The target is a YadA-like family protein from Gammaproteobacteria: MGAIDDRVTNLGDQMQQAFYDTNQRIDDVKKHANAGIAAAMALEAAPYLAGKYTYAVGAAYHGGENAVGVTLRKTADNGRWSLSGGVAAASQGDPSFRVGLSGSFN

The starting design is a 90-residue minibinder: SLHKEYEASSPKEFIRNFEELLEEVKGDPELQRDIKRGFLILTRMIRDAKRAMKNGEPLPYYPNPEDLVPEDEEVDFAEASEEFMDVMNN

The two are predicted to dock like this:
């Protein structure tokens, strides 16, 4: 095989490898997005109950990905504010987290 | 109404969100205590839920989630954060 034929073949191989790598990254992004959606779906709101810890546990499936989630809420004795936190873990990808404080000034 | 929310995509970021929340309420020791205890309760709940998902077991059920942390235990947030990192890195 001539030297020019080798260089053309090597360039073609590099281009195909780049396309393959790009498609793998797209596929990974899709799987992580689906897992993130499953994680968000698994986070169930915990109910409000003055002076109490309340909780929810959930599971979800989306696009071939599974997730579980837990939410915990502590509501003030007077019921005017609450603190809630949630953690979700999916079958792949990074877990999802939230914490929030809500209340009323009325 | 007042709404303040933090989201995180890493365990360390979540810990930093709780550290920020604890600083914002540093004038309220009872609320700080509740936040620290809630963090540890949540840590133990997700540990159990992750195990259930991994092993195909039923989701956890808690008659009283407060029982996950003894009533007389003072929660050290640095130690609770280490437990959280262990749970999330599992």
């Amino acid at each position: 095989m001539g030297a020019i034929d080798d260089r053309v073949t090597n360039l073609g191989d590099q281009m195909q490898q780049a396309f393959y790598d790009t498609n793998q990254r797209i596929d990974d992004v899709k799987k992580h997005a689906n897992a993130g959606i499953a994680a968000a779906m698994a986070l169930e709101a915990a109910p409000y109950l003055a002076g109490k810890y309340t909780y929810a546990v959930g599971a979800a499936y989306h696009g071939g990905e599974n997730a579980v989630g837990v939410t915990l809420r502590k509501t003030a004795d007077n019921g005017r504010w609450s603190l809630s936190g949630g953690v979700a873990a999916a079958s792949q990808g990074d877990p999802s987290f939230r914490v929030g404080l809500s209340g009323s000034f009325n | 109404s007042l709404h303040k929310e933090y989201e995180a995509s890493s365990p360390k970021e979540f810990i930093r969100n709780f550290e920020e929340l604890l600083e914002e309420v540093k004038g309220d020791p009872e609320l700080q205590r509740d936040i620290k205890r809630g963090f540890l309760i949540l840590t133990r709940m997700i540990r159990d839920a992750k195990r259930a998902m991994k092993n195909g077991e039923p989701l956890p059920y808690y008659p009283n989630p407060e029982d996950l942390v003894p009533e007389d235990e003072e929660v050290d947030f640095a130690e609770a954060s280490e437990e959280f990192m262990d749970v999330m890195n599992n």

The site is a sheet of target strands, presenting aromatic residues such as Tyr53, Tyr55 and Phe97 among valines, leucines and glycines. The binder's first strand pairs with the target strand running from Phe97 to Gly103, while its three helices and a loop rest against the sheet. All structures and outcomes here come from computer prediction, and none has been tested experimentally.

The first candidate carries M88A, in the binder's third helix, where the methionine lies against the target's Val87, Pro95 and Phe97. Predicted binding is weaker. Alanine only grazes Pro95, so it is probably too short to cover this nonpolar patch. The starting sequence remains the working design.

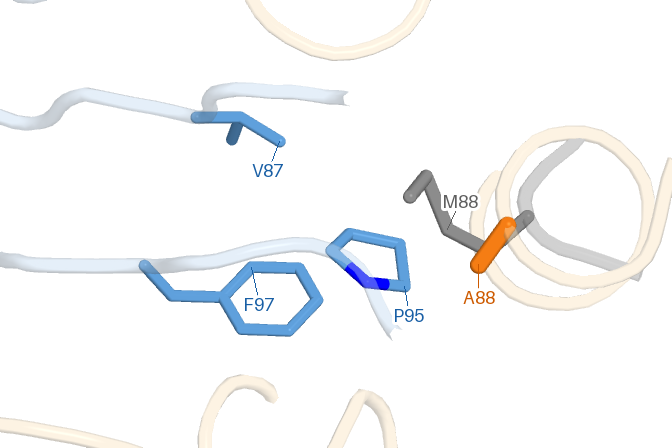
M88A beside the target's Val87, Pro95 and Phe97, with the old side chain in gray, the new one in orange and target residues in blue. Dashes in these pictures mark polar contacts in a single prediction; a bond that most other predictions lack is treated as absent in the text.

I46L alters a second-helix residue that sits on the target's Val70 and Val87. The candidate ranks about level with the working design and is set aside. Leucine meets the same valines, suggesting that either branching pattern fits here.

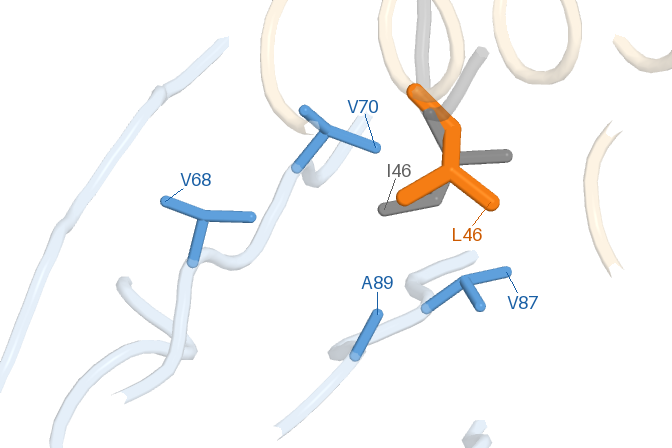
I46L with the target's Val68, Val70, Val87 and Ala89.

Earlier in that helix comes D34E. The aspartate forms a salt bridge with the target's Lys74, and its backbone hydrogen-bonds to the target's Tyr53. The modelled interaction gets stronger, and this becomes the working design. Glutamate gives up the salt bridge but adds a hydrogen bond to Tyr53 and leans on the target's Trp81. Its extra methylene seems to supply useful reach.

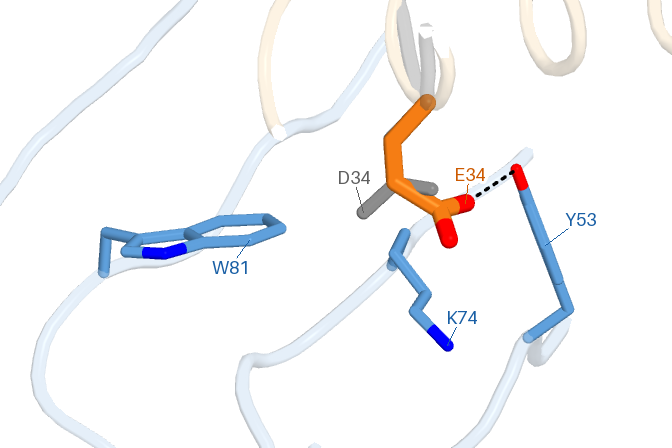
D34E among the target's Tyr53, Lys74 and Trp81.

Y62Q changes a binder loop residue whose ring rests on the target's Tyr55 and whose backbone hydrogen-bonds to it. This candidate ranks far lower and is dropped. Glutamine hardly reaches Tyr55, and the binder's Met45 and Pro65 also lose hold of it. The ring may organize a whole cluster around that target tyrosine.

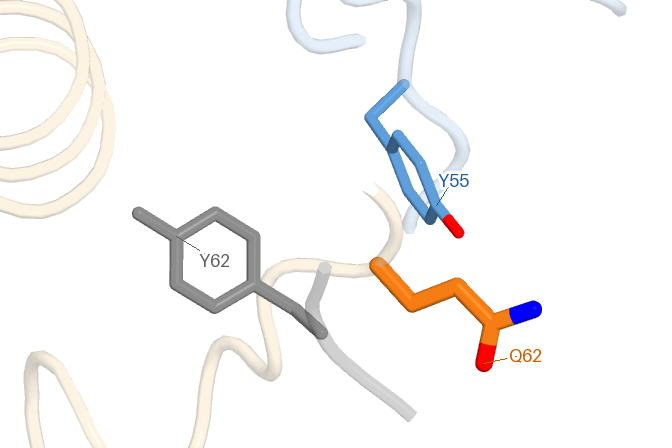
Y62Q next to the target's Tyr55.

In the binder's first helix, L21H replaces a leucine touching the target's Leu101. The result is expected to be a weaker binder, so the leucine stays. Histidine contacts the target's Val99 instead, and the backbone bond between binder Ala8 and target Phe97 disappears. A polar ring probably sits poorly in these oily surroundings.

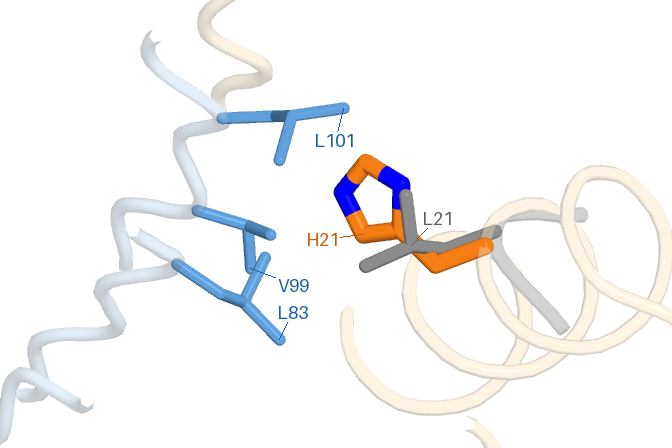
L21H with the target's Leu83, Val99 and Leu101.

The same helix holds the site of F14V, where phenylalanine spans the target's Val87, Phe97, Arg98 and Val99. The candidate ranks worse and is discarded. Valine retains only Phe97, which suggests that being hydrophobic is insufficient here without the size to bridge neighboring strands.

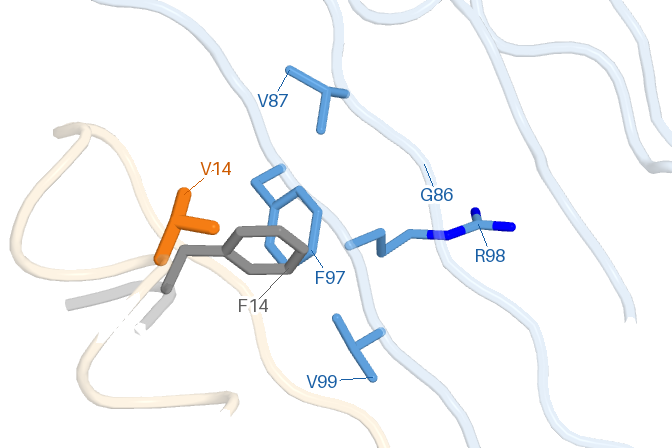
F14V over the target's Gly86, Val87, Phe97, Arg98 and Val99.

Y6H and M53W arrive together. The binder's Tyr6 pairs through its backbone with the target's Val99 and also lies against it, while the binder's Met53, in the second helix, covers the target's Asn66, Ala67 and Val68. The modelled interaction gets weaker, and neither is kept. Histidine preserves the Val99 contacts, whereas tryptophan touches only Val68. A rigid ring may fit less well than flexible methionine, but either mutation could be responsible.

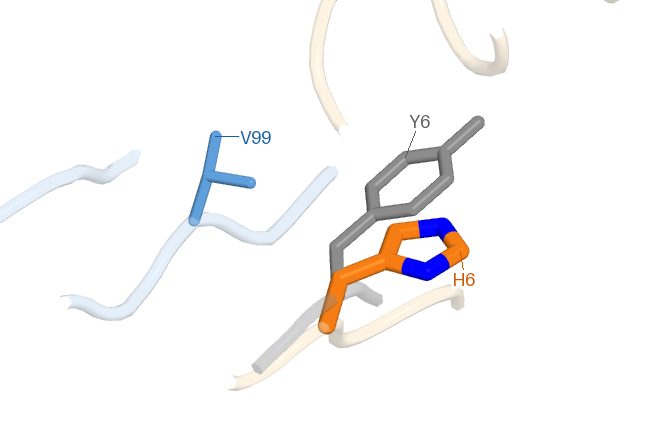
Y6H alongside the target's Val99.

L42P falls in the middle of the second helix, where leucine nestles against the target's Val70, Leu72 and Gly85 through Val87. The candidate ranks far worse and goes no further. No reliable bound arrangement emerges, so there are no new contacts to inspect. Proline lacks the backbone NH a helix needs, and it likely distorts this one while also removing leucine's packing.

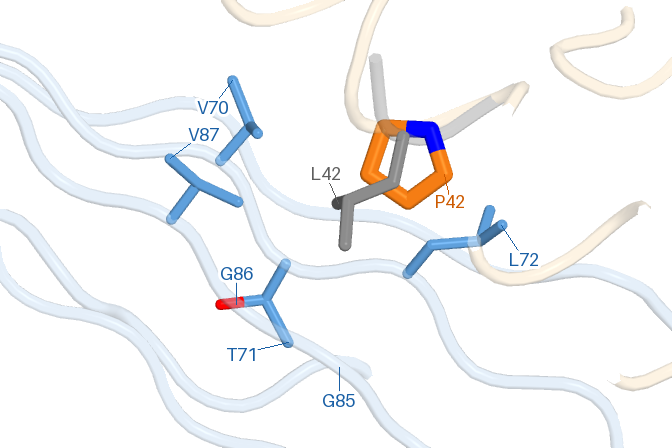
L42P with the target's Val70 to Leu72 and Gly85 to Val87.

Another candidate combines A8S and G38H. The binder's Ala8 pairs with the backbone of the target's Phe97 and touches that residue, while Gly38, in the second helix, merely brushes the target's Tyr53 and Leu72. Predicted binding is stronger, and both mutations enter the working design. Serine keeps the strand pairing but loses the packing. Histidine hydrogen-bonds to the backbone of Leu72 and fits against the target's Leu72, Arg73 and Leu83. Elsewhere, binder Glu7 gains a salt bridge to target Arg98. Filling the space over the glycine is a plausible explanation, though the two mutations are not tested separately.

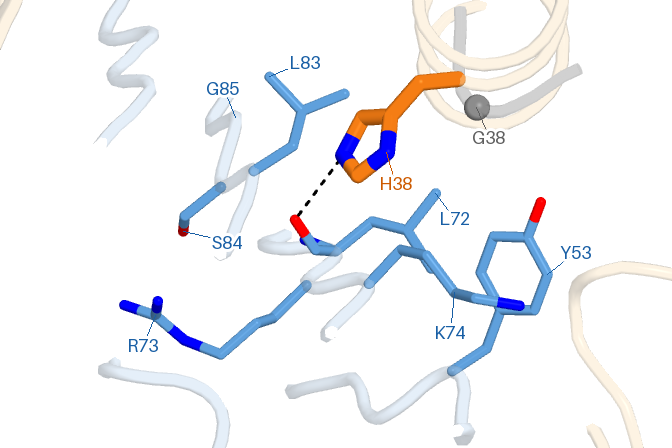
G38H near the target's Tyr53, Leu72, Arg73, Lys74 and Leu83.

L2Q is paired with L59M. The binder's Leu2 bonds backbone to backbone with the target's Gly103 and touches its Phe105, and Leu59, in the binder's loop, rests on the target's Val57 and Gly58. Predicted binding is essentially unchanged, and the working design stands. Glutamine keeps both contacts, while methionine holds Val57 and trades Gly58 for the target's Val68. Both positions look tolerant, unless opposing effects cancel.

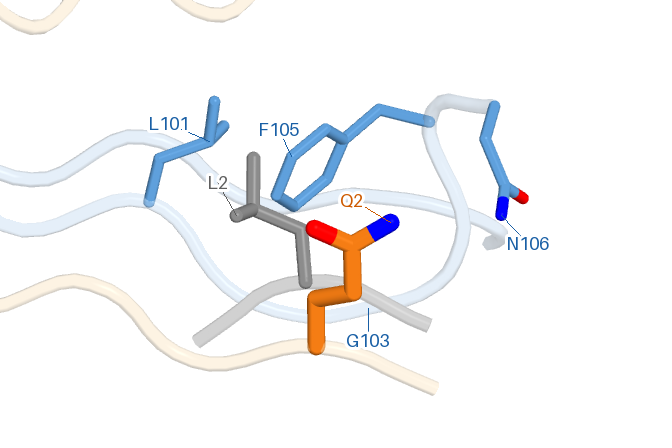
L2Q with the target's Leu101, Gly103, Phe105 and Asn106.

At the binder's N-terminus, S1T replaces a serine that only skims the target's Gly103 and Ser104. The ranking hardly moves, and serine is retained. Threonine just grazes Gly103, so its added methyl apparently finds little to do.

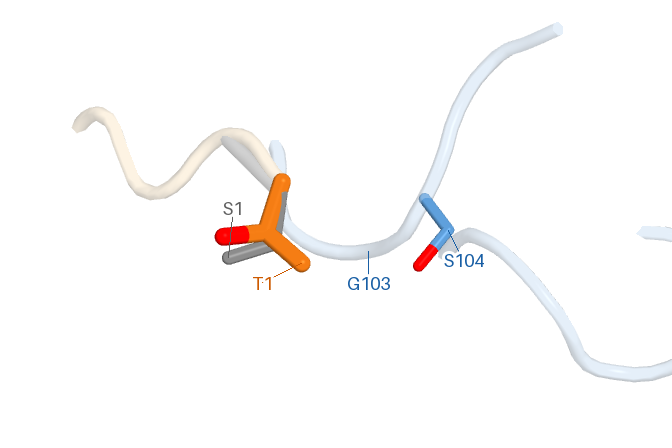
S1T by the target's Gly103 and Ser104.

F18V and Y62L each exchange a binder aromatic for an aliphatic residue. Phe18, in the first helix, sits on the target's Val99, and Tyr62 has its ring and backbone contacts with the target's Tyr55. This candidate is expected to be a weaker binder and is passed over. The new valine scarcely reaches Val99. Leucine lies against the target's Tyr55 and Val57 but, like glutamine before it, lacks the backbone hydrogen bond. Either loss could matter.

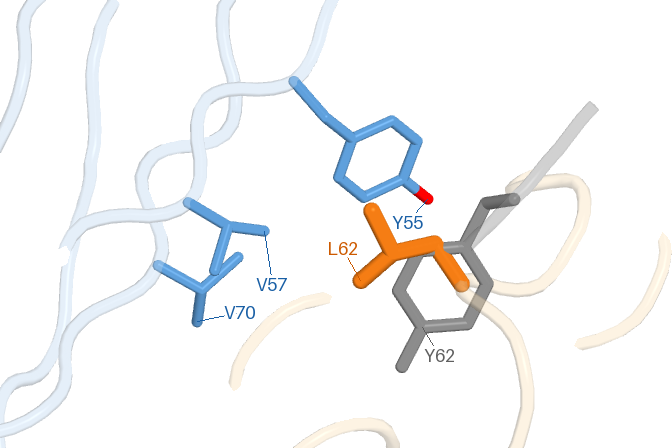
Y62L with the target's Tyr55, Val57 and Val70.

H38G comes with I46M, restoring glycine where the binder's histidine engages the target's Leu72, Arg73 and Leu83, and replacing the isoleucine on the target's Val70 and Val87. The candidate ranks lower, so both residues stay as they were. Methionine keeps the valines and adds the target's Ala88, while glycine loses the histidine's hydrogen bond and packing. This fits a useful role for His38, although a cost from methionine cannot be excluded.

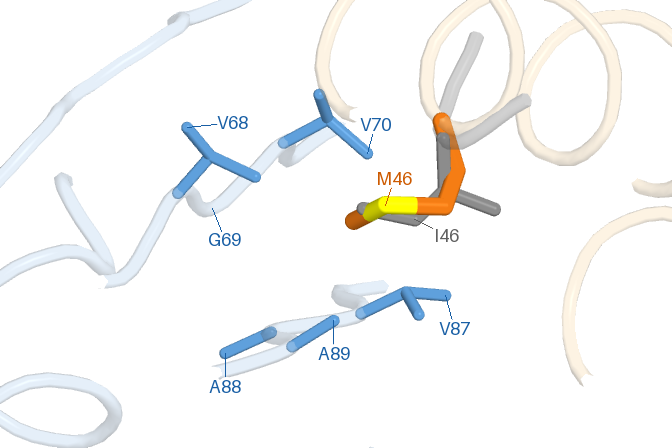
I46M among the target's Val68 to Val70 and Val87 to Ala89.

L42G removes the binder side chain that now rests on the target's Leu72, Gly85 and Val87. The modelled interaction gets weaker, and leucine is kept. Glycine makes only glancing contact with the target's Val70 and Leu72. It probably leaves a hollow and loosens the helix, though it appears less disruptive than proline.

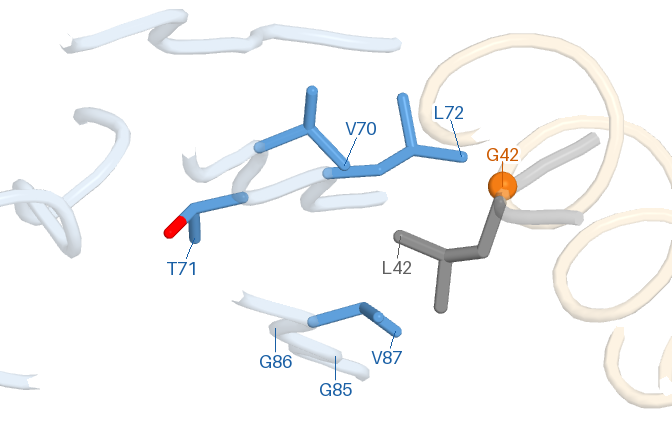
L42G with the target's Val70 to Leu72 and Gly85 to Val87.

Next door, I41L changes a binder residue lying against the target's Tyr53 and Leu72. The candidate ranks much the same and is not adopted. Leucine reproduces both contacts, as might be anticipated from a side chain of equal size and similar chemistry.

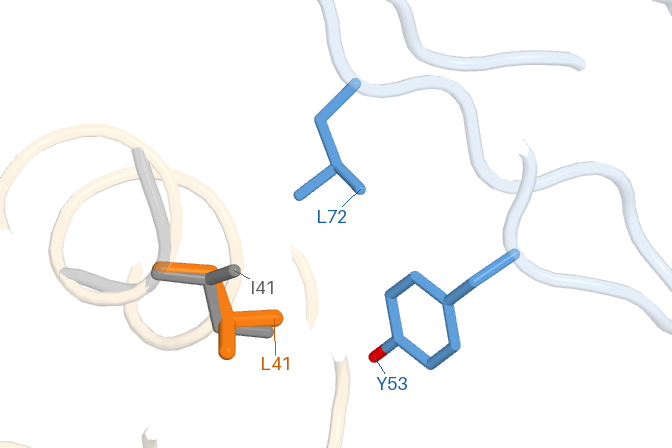
I41L beside the target's Tyr53 and Leu72.

K4R sits in the binder's strand, where lysine pairs through its backbone with the target's Leu101. Predicted binding holds steady, and lysine remains. Arginine makes the same bond, which presumably depends little on which long, positive side chain is attached.

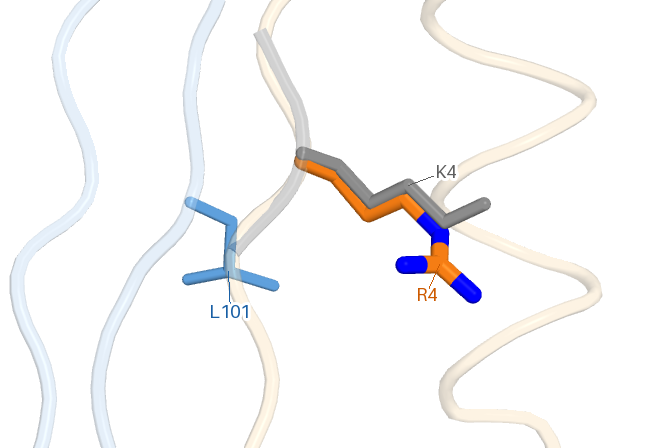
K4R next to the target's Leu101.

The best design overall carries A8S, D34E and G38H. It ranks far higher than the start, and its interface is predicted with confidence: SLHKEYESSSPKEFIRNFEELLEEVKGDPELQREIKRHFLILTRMIRDAKRAMKNGEPLPYYPNPEDLVPEDEEVDFAEASEEFMDVMNN

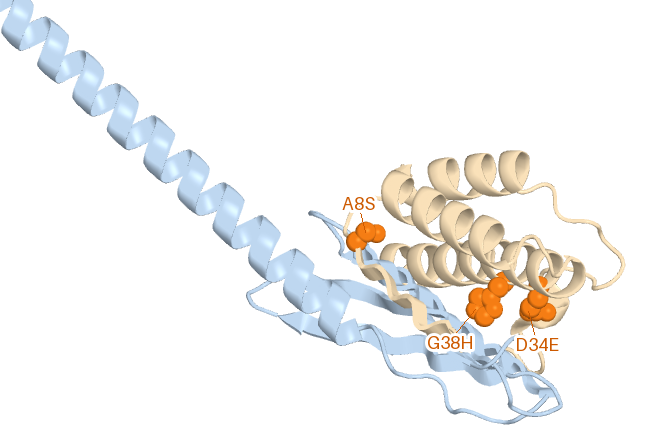
The final complex, with the target in pale blue, the binder in pale orange and the side chains that differ from the start as orange spheres.

Against this target, the predictions favor a binder strand paired along the target's Phe97 to Gly103, backed by substantial nonpolar side chains across the sheet. On the binder, that means phenylalanine at 14 and methionine at 88 around the target's Val87 and Phe97, leucine at 21 by its Leu101, and leucine at 42 over its Leu72 and Gly85. Tyrosine at binder position 62 is favored against the target's Tyr55. Isoleucine and leucine serve about equally at binder positions 41 and 46, and the swaps tried at 1 and 4 make little difference.

Polar side chains are favored where they can reach a partner: glutamate at binder position 34 by the target's Tyr53 and, on less direct evidence, histidine at 38 by the backbone of its Leu72. The predictions argue against shrinking binder residues 14, 42 or 88, and against placing histidine at 21. They weigh most heavily against glutamine in place of Tyr62 and proline in the middle of the binder's second helix.